# A minibinder for a MarR family regulator, side chain by side chain

Our target was a MarR family transcriptional regulator.

Target sequence: MVIAIDRGADYVYNGKSYQCPIDLSVSLLSGRWKTSILCKLLTGKKRYGELKKLIPEVNHKMLTEQLRELEDAGIVSREVYPVVPPKVEYELTELGEALRPAISSLEKWGKRFQTENPSDSTRVSNR

Starting binder sequence: MSEELKEMYEDKEDLYHLTVEEIRKGTPESLRRAREYAREYIQAGRAIERQKRKEERERRRSQ

The predicted pose of the binder on its target:
């Protein structure tokens, strides 16, 4: 069995081919708002409008597009909750929950980067 | 306005925006979703009107 080194191990998603799984992962998370959406969903399912309020700079076009891309990738599930009127809610799938350690590590690294790269006018680390 | 009505208006607004964006995307699957959201948007409007009448009746009867 060839372990996915080179020829038989392309990672293909959405019409693109990736030879490195890290490049695939970064591609799936790339998008101005995808990590913000994921961070909000780590605390539980959210209604569409609730996500919009929690990420106030995103517009409806981008929010809907990026939620759909995360849904198509199997990272987020969309549920139309059967009440009157129905609620459209989003939550992490099992695959999406598996991103939690990676997102946590990226958050830690980002905080460290900010602390180690202060500008002369901005940062005093308190933690 | 009651918290229940506020939430219903928010849900209706969600359906509107989802409808518009799915129409804009325009794939067959997107258009199927858009039709479902649009149907629910119409029903949400009807549900809101019924709720408004219910709350008006309750206000007049008791409080």

Every structure and outcome here was computed, and none was checked at the bench.

## The binder's first helix and its neighbours

Once Asp14Leu and Leu18Lys were introduced, the predicted interaction with the target weakened sharply. The binder's Asp14 had hydrogen-bonded to the backbone of target Gly49 and rested against Tyr48, while its Leu18 had nestled against target Tyr48 and Val88. This design could not be placed reliably, and either change might have been responsible.

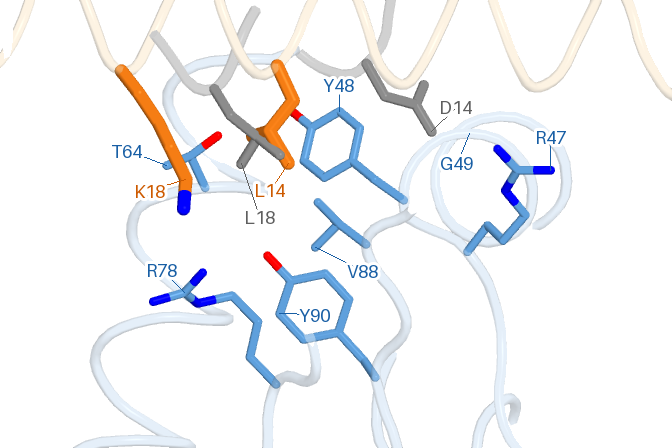
Asp14Leu and Leu18Lys near target Tyr48, Gly49 and Val88, with old side chains gray, new ones orange and target residues blue. The close-ups each come from a single predicted structure, whose polar contacts are dashed; the text goes by what most predictions agree on, which may be fewer bonds.

Following Glu7Leu, again made on the starting design, predicted binding was greatly reduced. The glutamate had formed a salt bridge with target Lys87. With leucine, no dependable arrangement emerged, suggesting that this charge pair helped position the helix.

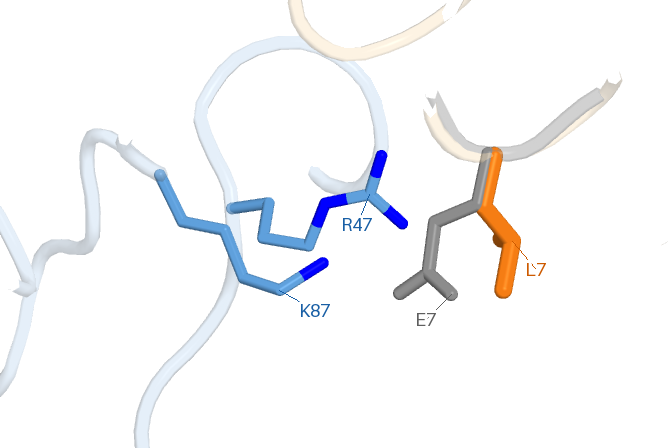
Glu7Leu, overlaid on the earlier pose, beside target Arg47 and Lys87.

Leu18Lys, applied alone, yielded a far looser binder in the prediction, with an uncertain position on the target. Leucine had suited the greasy surface of target Tyr48 and Val88, where burying a charge was probably costly.

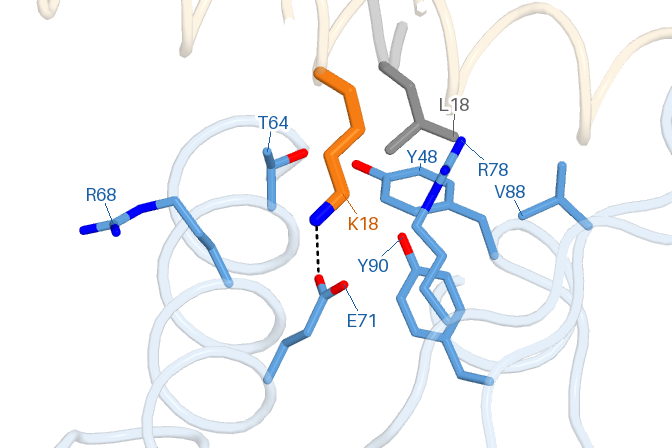
Leu18Lys among target Tyr48, Arg78, Val88 and Tyr90.

Let's talk about Arg24Trp with Glu29Asp. Together they hurt predicted binding badly. The binder's Arg24 had leaned on target Lys61 despite their like charges, and its Glu29, on the second helix, had paired with target Arg68. Without a trustworthy structure, we could not tell whether the bulky ring or the shorter acid was at fault.

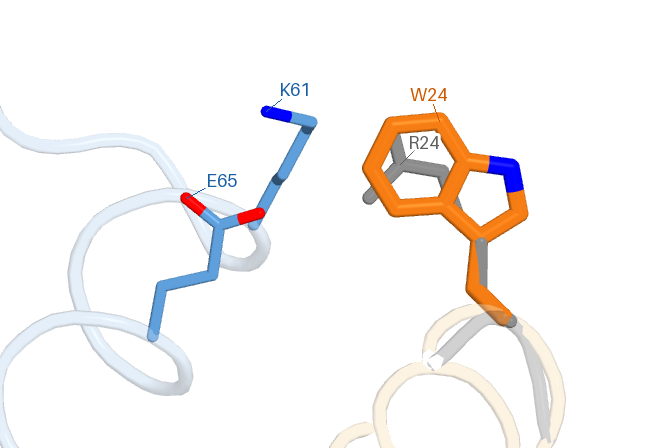
Arg24Trp, overlaid on the earlier pose, near target Lys61 and Glu65.

## Around target Arg47, Pro85 and Lys87

The outcome of Asp11Ile was a strongly destabilized complex in the model, with no settled geometry. Aspartate had made salt bridges to target Arg47 and Lys87 and touched Pro85. Isoleucine branches close to the backbone, and that shape may have fitted poorly here.

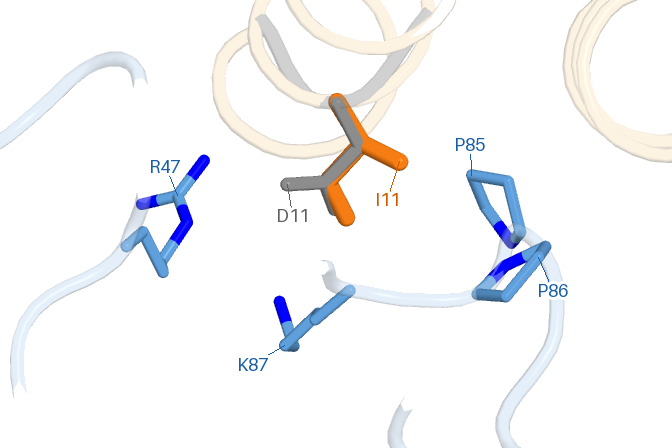
Asp11Ile, overlaid on the earlier pose, with target Arg47, Pro85 and Lys87.

In this model, Asp11Glu appeared to leave the binder no better or worse at binding. The longer acid lay against target Pro85 and Lys87 but gave up the salt bridges. Meanwhile, the binder's Asp14 picked up a bridge to target Arg47, perhaps compensating.

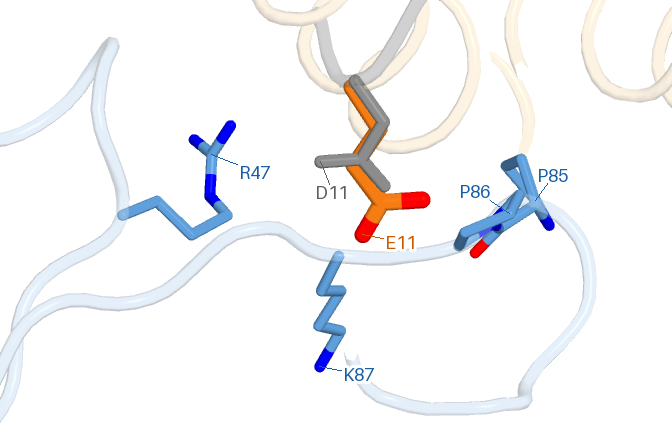
Asp11Glu beside target Arg47, Pro85 and Lys87.

Once Glu7Lys and Ala47Ser were introduced, the predicted interaction weakened and the binder sat differently. Its bridge to target Lys87 disappeared, as did its Ala47's faint touch on target Val84, and neither new residue held a lasting contact. Repulsion from the reversed charge was plausible, though these changes were not separated.

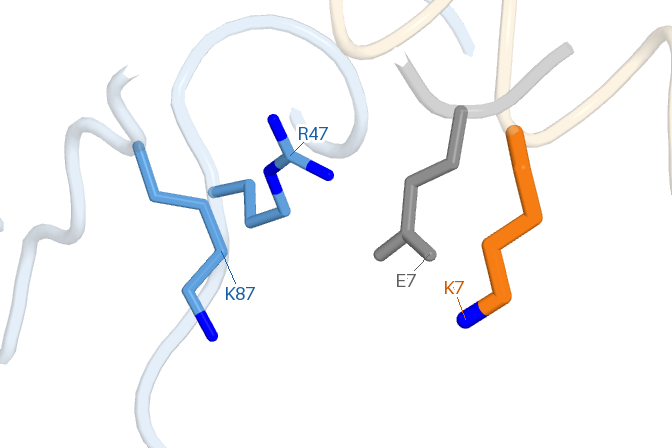
Glu7Lys with target Arg47 and Lys87.

Following Asp11Ala, predicted binding was enhanced. Alanine kept only the contact with target Pro85, but the binder's Asp14 now bridged to target Arg47, and its Tyr37 reached target Val88. So the salt bridges at position 11 were dispensable, and trimming the side chain may have let other residues settle. This became the best design so far, and we carried Ala11 forward.

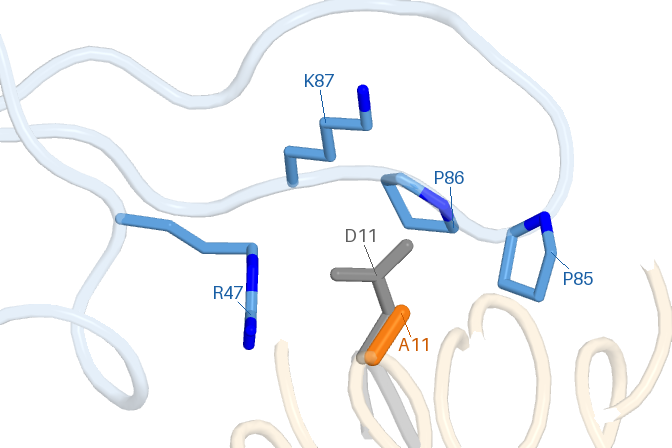
Asp11Ala facing target Arg47, Pro85 and Lys87.

## Beside target Arg78

Tyr37Asp, applied to that design, yielded a binder predicted to be about equivalent, and it was not kept. Tyrosine's hydrogen bond to target Arg78 became a salt bridge, while its contact with target Val88 vanished. The binder's His17 met target Tyr48, but its Ala44 left target Pro85. Gains and losses apparently cancelled.

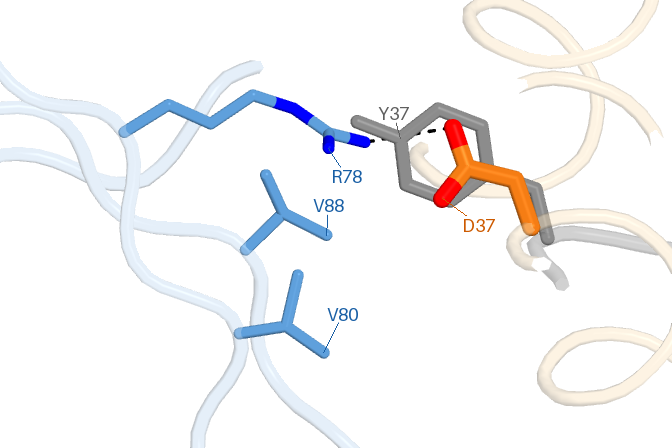
Tyr37Asp near target Arg78, Val80 and Val88.

## From target Tyr48 and Lys53 to the proline loop

Let's turn to Ala11Tyr with Leu18Ile. This pair severely hurt predicted binding and left the binder's placement unresolved. A large ring replaced a methyl beside target Pro85, and the branching moved in the side chain that had met target Tyr48 and Val88. Either could have spoiled a close fit.

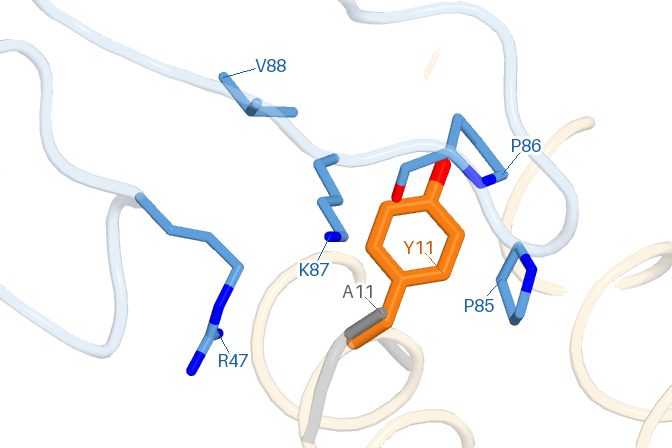
Ala11Tyr, overlaid on the earlier pose, near target Arg47, Pro85 and Lys87.

The outcome of Glu10Ala with Ala44Leu was a far less stable predicted complex, with no convincing orientation. The binder's Glu10 had formed salt bridges with target Arg47 and Lys53, and its Ala44 had sat against target Pro85. Lost charge pairing, crowding at the loop, or both could have explained it.

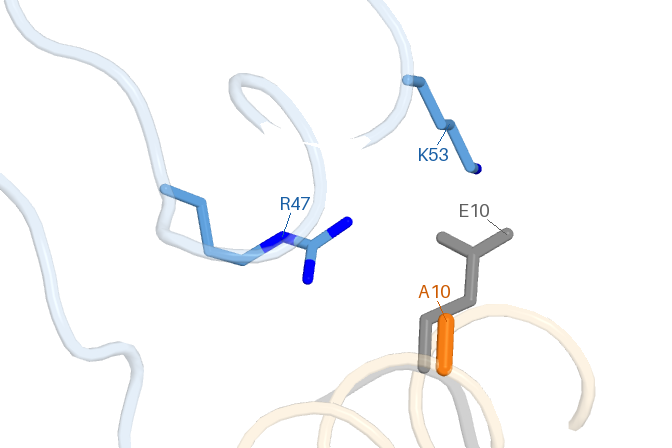
Glu10Ala, overlaid on the earlier pose, with target Arg47 and Lys53.

In this model, Glu10Tyr with Leu18Ala appeared to leave the binder much worse at binding. One change removed the acid facing target Arg47 and Lys53, and the other removed most of the side chain covering target Tyr48 and Val88. Both losses looked costly, but no reliable new contacts were available to distinguish them.

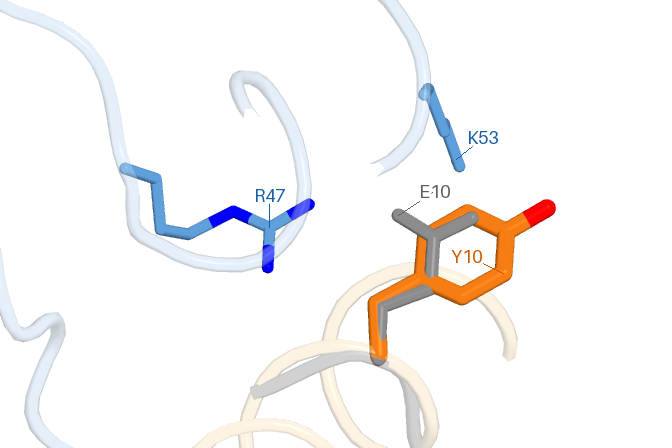
Glu10Tyr, overlaid on the earlier pose, beside target Arg47 and Lys53.

Once Ala11Gln and Arg33Gln were introduced, the computed interaction weakened drastically, and the docking became uncertain. The binder's Ala11 had touched target Pro85. Its Arg33 had lain against target Arg68 and Arg78, both positive, but had also paired with target Glu71. Losing that bridge may have outweighed any relief from repulsion, although glutamine at position 11 could also have been responsible.

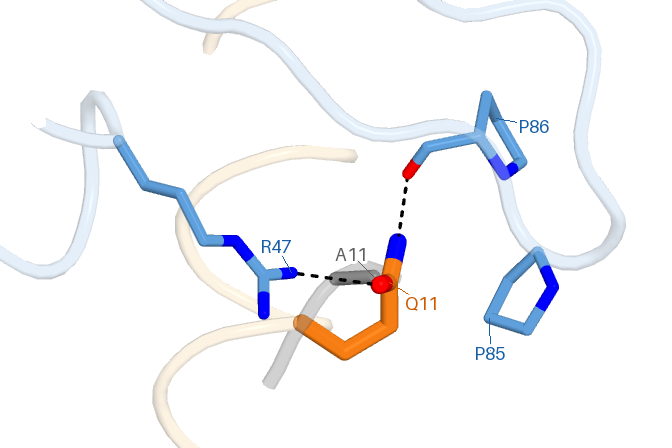
Ala11Gln near target Arg47, Pro85 and Pro86.

Following Ala11Ser and Arg50Lys, predicted binding was essentially unaltered. Serine, nearly as small as alanine, preserved the contact with target Pro85, and binder position 50 had no consistent partner before or after. The Ala11 design remained the best so far.

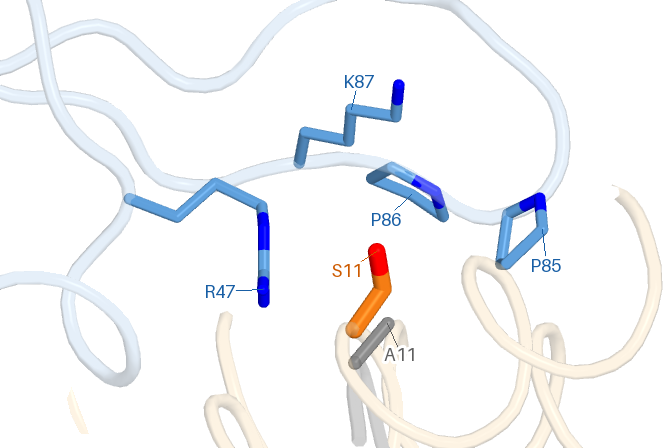
Ala11Ser alongside target Arg47, Pro85 and Lys87.

## The binder's second helix

Tyr37Asp and Glu40Leu, applied together, yielded a tighter predicted binder. Asp37 again traded tyrosine's contacts for a salt bridge to target Arg78, and Leu40 took over glutamate's place against target Pro86. The binder's Gln43 also reached that proline, while its His17 gained target Tyr48 and lost a hydrogen bond to target His60. Its Ala11 and Ala44 drew away from target Pro85.

Remember that Tyr37Asp alone had been neutral. That pointed to Glu40Leu as the source of the gain, at least alongside Asp37, probably because a nonpolar side chain suited the proline ring better than an acid did. We carried both changes forward.

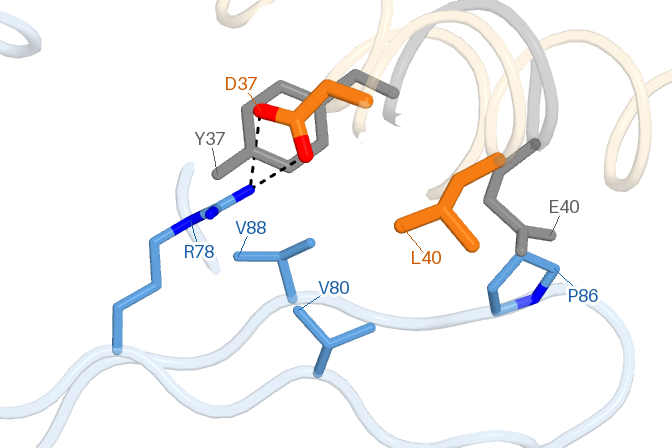
Tyr37Asp and Glu40Leu with target Arg78, Val80, Pro86 and Val88.

## Along the binder's first helix

Let's talk about Ala11Lys with Lys25Met. They helped predicted binding relative to the best design so far, and both were kept. Ala11 had by then only grazed target Arg47, Pro85 and Pro86, whereas Lys11 lay against target Pro85 and Lys87, presumably using its flexible hydrocarbon stem.

The binder's Lys25 had made no persistent contact, but Met25 settled against target Glu65 and Arg68, perhaps helped by shedding a positive charge near that arginine. The binder's Ser30 also gained a hydrogen bond to target Arg68, and its Ala44 returned to target Pro85. Neither change could be credited individually.

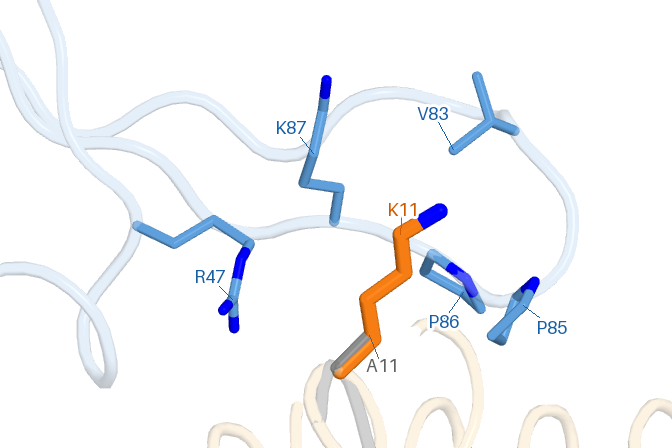
Ala11Lys near target Arg47, Val83, Pro85 and Lys87.

## The interface as a whole

That design was the best overall, with far better predicted binding than the start and a confidently modelled interface. Its net changes were Asp11Lys, Lys25Met, Tyr37Asp and Glu40Leu.

Final binder sequence: MSEELKEMYEKKEDLYHLTVEEIRMGTPESLRRAREDARLYIQAGRAIERQKRKEERERRRSQ

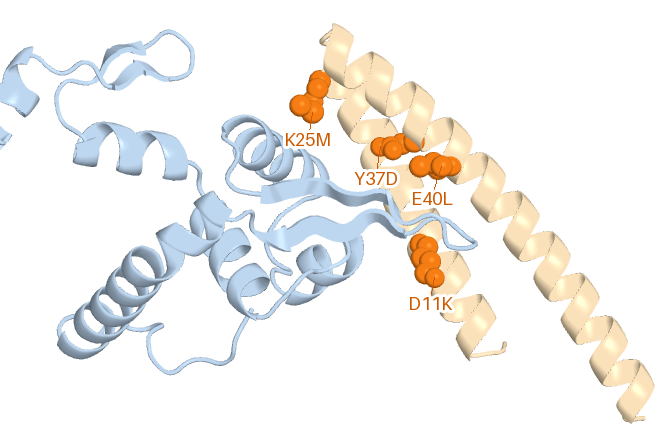
The final complex, with the target pale blue, the binder pale orange and side chains that differ from the start as orange spheres.

So what did this target want? The predictions favored keeping binder Leu18 against target Tyr48 and Val88, with acids at binder positions 7, 10 and 14 near the target's basic Arg47, Lys53 and Lys87. Every design that replaced one of these fared worse, although only positions 7 and 18 were changed alone. Keeping binder Arg33 opposite target Glu71 likewise had only indirect support.

The predictions also favored leucine at binder position 40, against target Val80 and Pro86, while position 37 accepted tyrosine or aspartate beside target Arg78. Binder position 11 needed no acid: alanine or serine served, as did lysine when accompanied by Met25 reaching target Glu65 and Arg68. The clearest things to avoid in the binder were lysine at 18, leucine at 7 and isoleucine at 11, with more tentative warnings against tyrosine or glutamine at 11 and extra bulk at 24 or 44.